# Side-chain swaps in a minibinder against a MalT-like TPR protein

The target is a MalT-like TPR region domain-containing protein from an unclassified Mesorhizobium, and the sequence shown may be one domain of it.

Target sequence: MKGSSLFLLRRYSEAVGSYQKAGDQFFIHPFLAAAYAHLGETQKARAEVQEALIRKHDLTIRLISRLPFAHQVDLELFTSGFRKAGFPA

Starting minibinder: MSRRERRRRRLLDLADVLIAFLERSDRPEERRGARRLRAAVEAARRSGRWPEGERRAVKFANMEVMYLPVDRSDEFPAWDDLVEASNAA

Predicted complex (target, then binder):
Amino acid sequence: MKGSSLFLLRRYSEAVGSYQKAGDQFFIHPFLAAAYAHLGETQKARAEVQEALIRKHDLTIRLISRLPFAHQVDLELFTSGFRKAGFPA
Amino acid sequence: MSRRERRRRRLLDLADVLIAFLERSDRPEERRGARRLRAAVEAARRSGRWPEGERRAVKFANMEVMYLPVDRSDEFPAWDDLVEASNAA
């Protein structure tokens, strides 16, 4: 929620901090992966992808896009982040 | 009824529909998810309030549960409504 608002404002470092405060929830891993990818933190992004795939092995960008986000207006910013992080299509 | 109260009621009602859908699942993790979501919904209804913490708890419980059936989300007619209700809450 707050993290996704920061993400959509392209404030990725703040988004990471906000996402991490949300606790150890499944949905946080794709969002962290996308934020790290936009920051160029490639190793951290890939680690978050792996954490998500451990929980849902068939997770794809299409399936992530079916889950709730705080805002629907700019899914491309999320999907480009997911792609950059290494999620399959 | 206020706008906030309408959004709360809609989220809780849609969560009840998701719970029923997951309870009928052949997947044990989905049935376990239904039980977790039910606990969160029941706690929210008992409070008689919609404080920030309880709204967040139901919202997070719902989001945490929705990834379990996401690969078969087309089997749940109210999926998009639930996504919208989760984002609005």

All structures here are computed, and the effects on binding are estimates that no experiment has tested.

## Step 1. F60Y+Y67L+W79V

The starting design is the first reference. In its helix 3, Phe60 rests on target Met1 and Phe27, and Tyr67 on target Phe26, Lys56 and Leu67. Trp79, in helix 4, hydrogen-bonds to the backbone of target Arg66.

What these swaps produce is far weaker predicted binding. No reliable placement of the binder emerges. Shrinking two aromatic side chains may be costly, but their effects cannot be separated from that of F60Y.

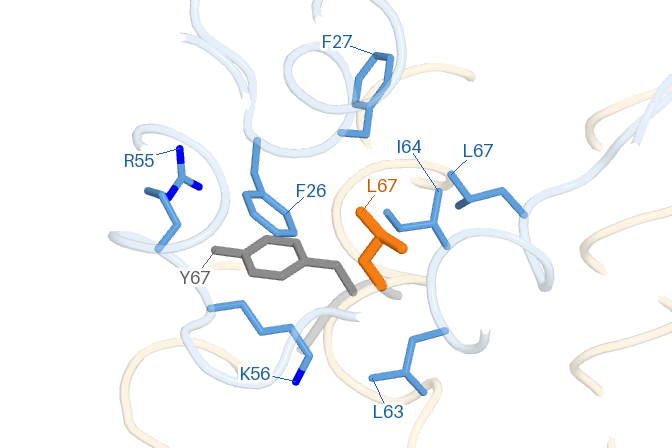
Y67L near target Phe26, Phe27, Lys56 and Leu67, with the old side chain gray, the new one orange and the target's residues blue. Here and below, any dashes link polar atoms that lie close in one sampled model; the description keeps to bonds found in a majority of the models.

## Step 2. E64N+V70I+W79F

In binder helix 3, Glu64 lies against target Gln25 and Phe26, hydrogen-bonding to the latter's backbone, while Val70 meets target Leu63 and Leu67. Trp79 bonds to the target backbone at Arg66.

If the binder takes on these swaps, its engagement is expected to be severely impaired. Asn64 only grazes target Met1 and Phe27, Phe79 leans on target Arg66 without a hydrogen bond, and binder Met63 leaves target Phe27. Ile70 adds contact with target Lys56, apparently too little to compensate.

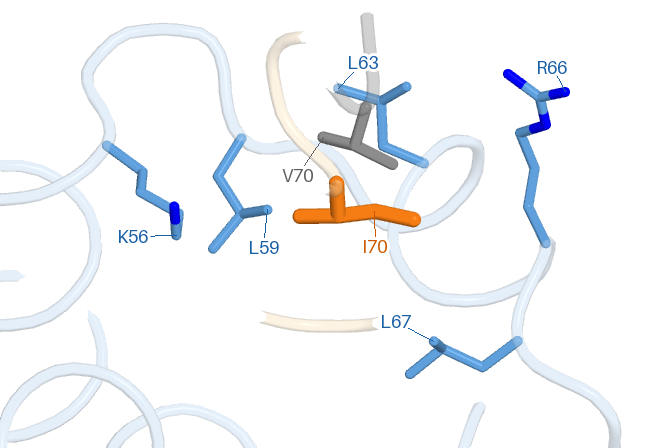
V70I near target Lys56, Leu63 and Leu67.

## Step 3. K59R+E64L+D74E

Binder Lys59, in helix 3, scarcely reaches target Met1. Glu64 contacts target Gln25 and Phe26, and the binder's loop residue Asp74 forms a salt bridge with target Arg66.

The combination is predicted to impair binding greatly, and the model cannot settle on a complex. Leucine removes the polar group at position 64, and a longer acid at 74 could misalign the salt bridge, but no individual swap can be blamed.

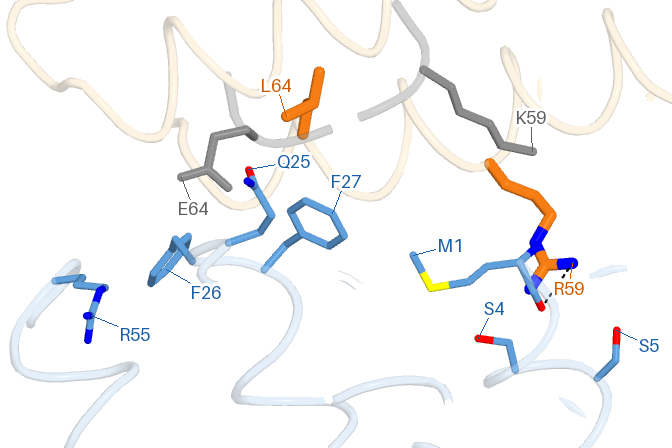
E64L and K59R near target Met1, Gln25, Phe26 and Phe27.

## Step 4. D80L

Asp80, in binder helix 4, makes another salt bridge to target Arg66.

What D80L produces is much weaker predicted binding, with no dependable bound arrangement. Leucine offers the arginine neither a countercharge nor a hydrogen-bond acceptor. Since the swap is made alone, it suggests that this charge pair is important even with Asp74 still present.

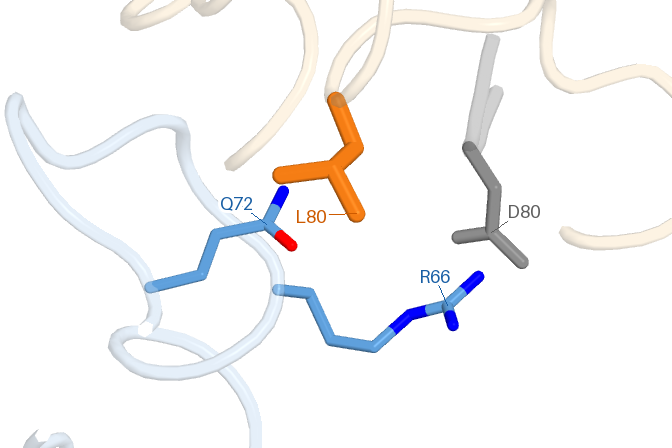
D80L beside target Arg66 and Gln72, with the variant laid onto the reference's pose.

## Step 5. D71Y

Binder Asp71, in the loop after helix 3, lies against target Lys56 and forms a salt bridge with it, although the similarly charged target Asp58 is close.

With D71Y, modeled engagement is much impaired. Tyrosine just brushes target Lys56 and Leu63, and the binder shifts. Its Phe60 and Met63 leave target Phe27, the former for Ser5 and Leu8 and the latter for Phe31. Losing the salt bridge while adding bulk plausibly causes the displacement.

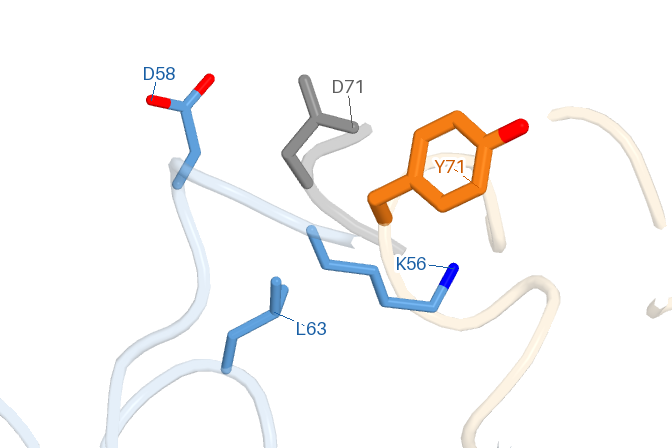
D71Y near target Lys56, Asp58 and Leu63.

## Step 6. A15L+P51S+L68V

Binder Ala15 in helix 1 and Pro51 in a loop have no lasting target contact. Leu68, in helix 3, makes a backbone hydrogen bond to target Lys56.

This set is predicted to improve binding, and it becomes the reference. Val68 keeps the hydrogen bond and now rests on target Phe26, while Leu15 and Ser51 stay out of contact. Binder Met63 gains target Phe31 and Leu67, and binder Val83 also reaches Leu67. Binder Arg27 moves away from the like charge of target Lys56, though Glu64 loses its hydrogen bond and its contact with target Gln25. Better nonpolar packing may explain the gain, but L68V is not tested alone.

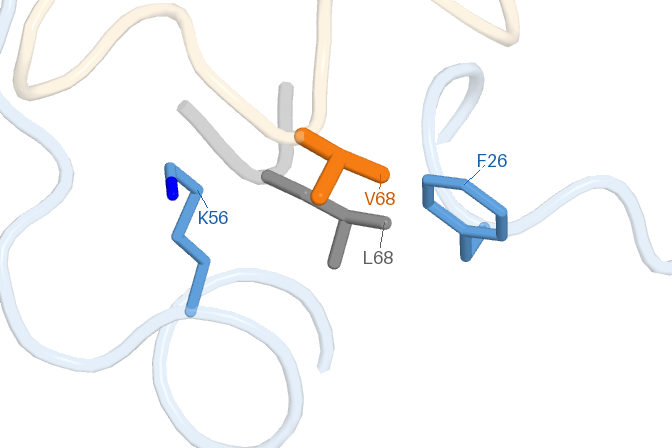
L68V beside target Phe26 and Lys56.

## Step 7. S73P

Ser73, in the binder loop between helices 3 and 4, hydrogen-bonds to target Arg66.

What S73P produces is a steep fall in predicted binding, and no convincing complex is found. Proline lacks the hydroxyl and restricts the backbone, so it may both remove the bond and distort the loop carrying Asp71 and Asp74.

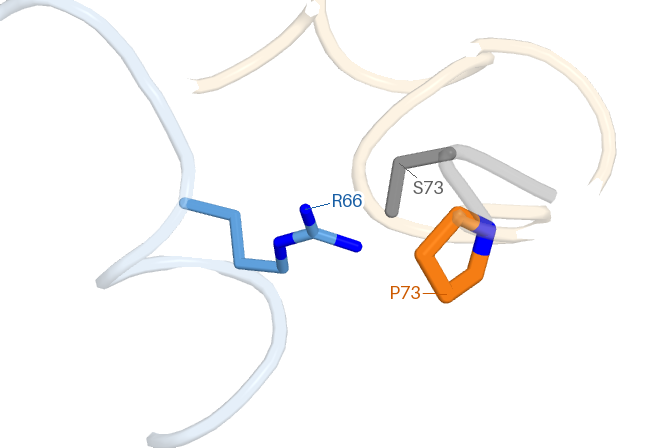
S73P beside target Arg66, with the variant laid onto the reference's pose.

## Step 8. E64F

In the current reference, binder Glu64 lies against target Phe26 and Phe27.

If the binder adopts E64F, its engagement is expected to be impaired. Phe64 touches the same rings, and binder Ser73 gains packing against target Arg66. These contacts do not explain the decline, but aromatic neighbors evidently do not guarantee that another ring will help.

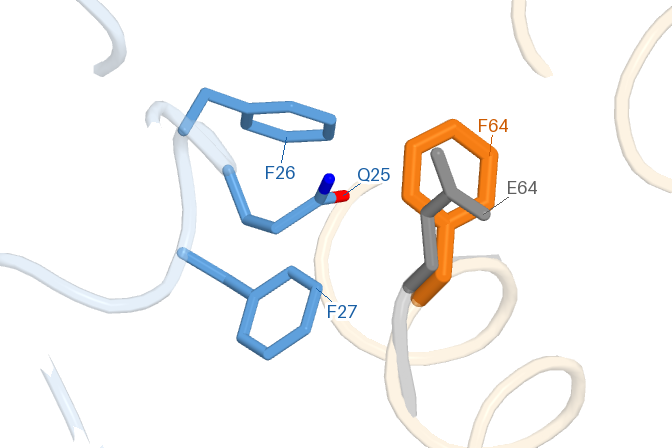
E64F near target Gln25, Phe26 and Phe27.

## Step 9. V17P

Val17 sits in binder helix 1 and has no persistent contact with the target.

V17P makes little difference to computed binding, and it is not retained. Pro17 also stays off the interface. Proline usually strains a helix, so this result should not be read as evidence that the fold's stability is unaffected.

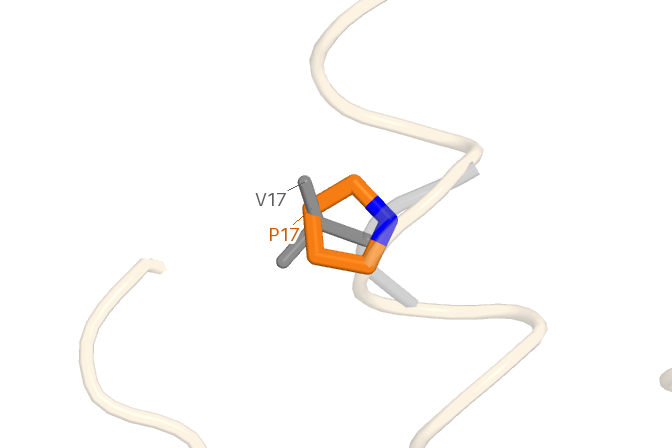
V17P, with no target residue close enough to be drawn.

## Step 10. R56E

Binder Arg56, in helix 3, makes only glancing contact with target Lys2.

What R56E produces is essentially unaltered predicted binding, and the reference stands. Glu56 touches target Met1 just as lightly. The position is presumably too peripheral for a charge reversal to matter.

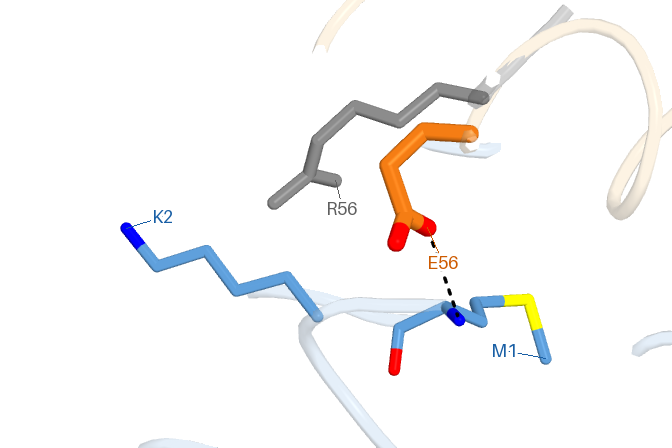
R56E near target Met1 and Lys2.

## Step 11. D74Q+D80Q+N87L

Binder Asp74 and Asp80 form salt bridges with target Arg66. Asn87, in helix 4, rests on target Pro68 and His71 and hydrogen-bonds to the backbone of target Ala70.

With these swaps, engagement is expected to be drastically impaired, and the binder's position becomes uncertain. Glutamine is polar but uncharged, and leucine's side chain cannot hydrogen-bond. The result agrees with D80L in suggesting that target Arg66 needs acidic partners, although N87L may contribute.

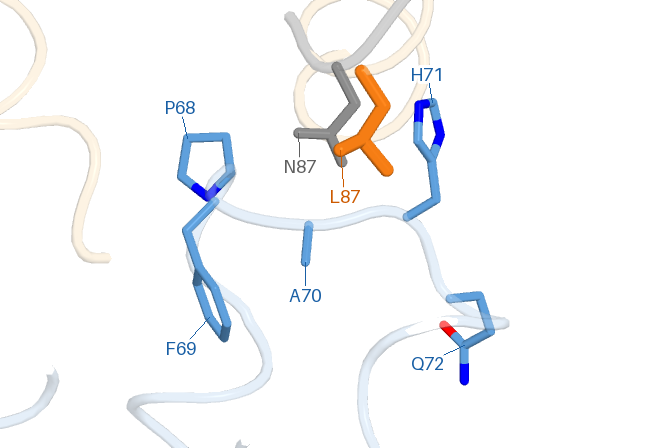
N87L near target Pro68, Ala70 and His71, with the variant laid onto the reference's pose.

## Step 12. M66L+Y67F+W79F

Binder Met66, in helix 3, covers target Pro68, and Tyr67 now meets target Phe26, Phe27, Lys56 and Leu67. Trp79 lies along target Arg66 and bonds to its backbone.

The trio is predicted to impair binding severely, leaving no trustworthy complex to inspect. The swaps look conservative, yet they introduce a branch and remove a hydroxyl and an indole NH. All three variants lacking Trp79 fare very poorly, though each carries other swaps.

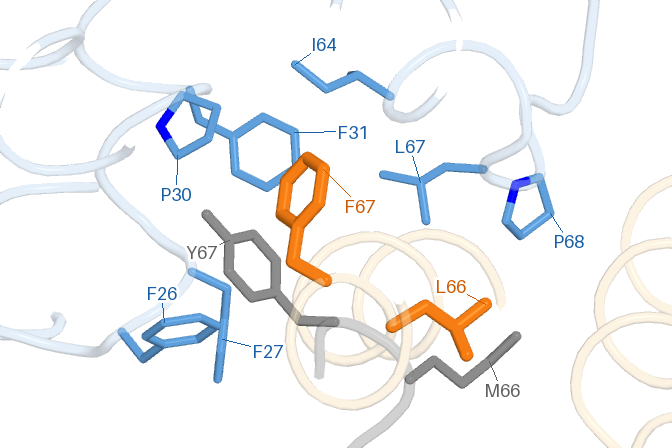
Y67F and M66L near target Phe26, Phe27, Pro30, Leu67 and Pro68.

## Step 13. P69S

Binder Pro69 lies in helix 3 between the interface residues Val68 and Val70, without steadily touching the target itself.

What P69S produces is tighter predicted binding, and this variant becomes the reference. Ser69 stays out of contact. Binder Ser86 regains target Pro68, while Val83 loses target Leu67 and Arg27 again approaches target Lys56. These mixed changes do not account for the gain. Possibly, removing the proline lets the helix position its neighbors better.

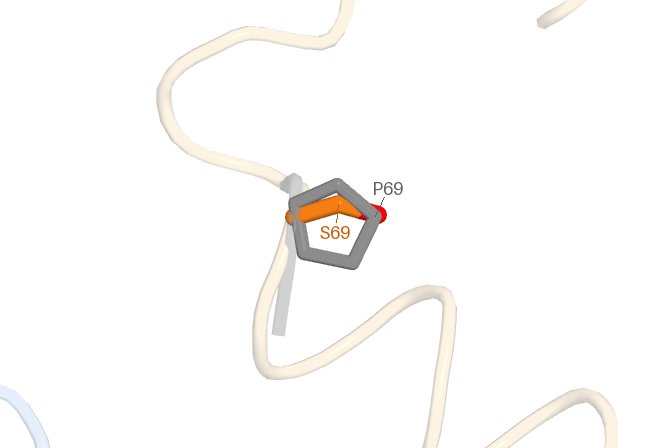
P69S, with no target residue near enough to be shown.

## Step 14. D71A

Binder Asp71 still forms its salt bridge with target Lys56, close to target Asp58.

If the binder takes on D71A, its modeled engagement is impaired. Ala71 only skims target Asp58 and Leu63, while binder Asn87 gains target His71 and Arg27 withdraws from target Lys56. Both a small and a large uncharged replacement are now disfavored, which suggests that the salt bridge outweighs the repulsion from Asp58.

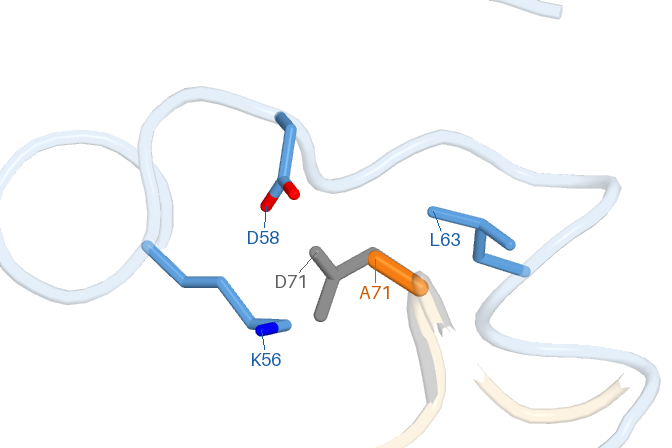
D71A near target Lys56, Asp58 and Leu63.

## Step 15. F60N+E64V+S73Q

Binder Phe60 rests on target Gln25 and Phe27, Glu64 on target Phe26 and Phe27, and Ser73 hydrogen-bonds to target Arg66.

Together the swaps are predicted to impair binding. Gln73 keeps a bond to Arg66, adds one to the backbone of target Leu63, and packs against both. However, Asn60 trades its packing for a backbone bond with target Met1, Val64 retains only target Phe27, and binder Met63 moves from target Phe27 and Phe31 to Phe69. The new polar contacts may not repay the lost cover over those rings.

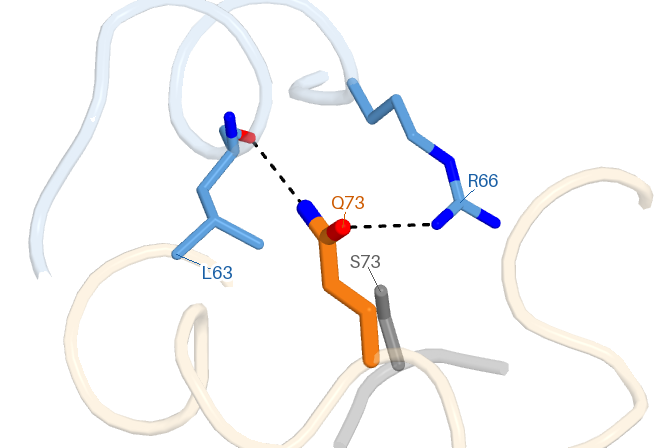
S73Q beside target Leu63 and Arg66.

## Step 16. M63F+V70A+S73R

Binder Met63, in helix 3, nestles among target Phe27, Phe31, Leu67 and Pro68. Val70 contacts target Leu63 and Leu67, and Ser73 bonds to target Arg66.

What this set produces is far weaker predicted binding. Phe63 keeps methionine's partners, but Ala70 hardly reaches the leucines, and Arg73 presses a positive charge against target Arg66. Binder Val68 also loses its backbone bond to target Lys56. Repulsion and reduced packing are plausible causes, while the effect of M63F alone remains unknown.

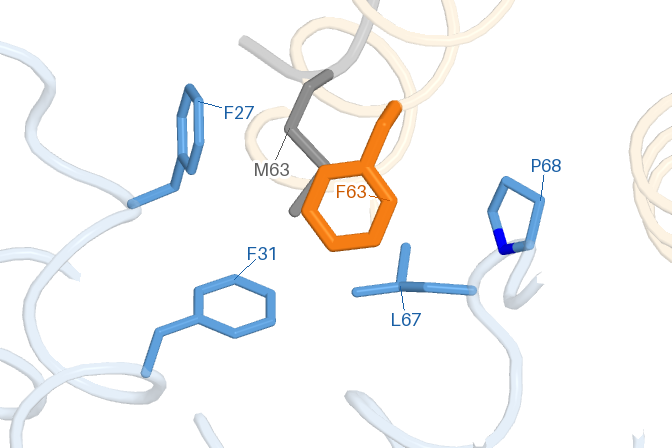
M63F among target Phe27, Phe31, Leu67 and Pro68.

## Step 17. M66R

Binder Met66 lies against the ring of target Pro68.

With M66R, engagement is expected to be impaired. Arg66 of the binder instead packs against target Leu67 and bonds to its backbone, and binder Tyr67 gains a bond to the backbone of target Ala52. Binder Met63 and Ser86 both lose target Pro68, and Met63 loses Phe31 too. Uncovering this nonpolar surface seems to cost more than the hydrogen bonds return.

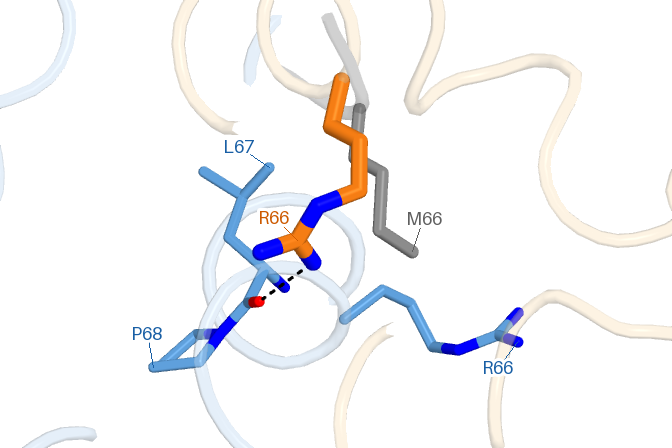
M66R near target Arg66, Leu67 and Pro68.

## The resulting design and the target's preferences

The best design is the reference from step 13, carrying A15L+P51S+L68V+P69S. Its interface is modeled with confidence, and it is predicted to bind far better than the starting design.

Final minibinder: MSRRERRRRRLLDLLDVLIAFLERSDRPEERRGARRLRAAVEAARRSGRWSEGERRAVKFANMEVMYVSVDRSDEFPAWDDLVEASNAA

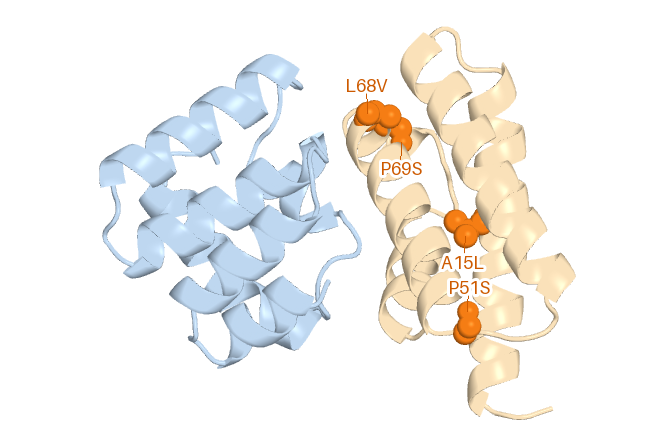
The final complex, with the target pale blue, the binder pale orange and the side chains that differ from the start as orange spheres.

The predictions favor nonpolar cover from helix 3 over target Phe26, Phe27, Phe31, Leu63, Leu67 and Pro68. Binder Phe60, Met63, Met66, Tyr67, Val68 and Val70 supply it, and Val83, Ser86 and Asn87 in helix 4 also meet Pro68. Most of these side chains are varied only in combination, if at all, so their individual requirements remain tentative. Glutamate is favored over phenylalanine at binder position 64, and serine over proline at 69.

The target's positive charges appear to want complementary partners: binder Asp71 for Lys56, and Asp74 and Asp80 for Arg66, supported by hydrogen bonds from Ser73 and Trp79. The single swaps make the clearest case for acids at 71 and 80. The predictions argue against neutralizing those acids, placing proline or probably arginine at 73, and trading the packing around target Phe27 and Pro68 for extra hydrogen bonds.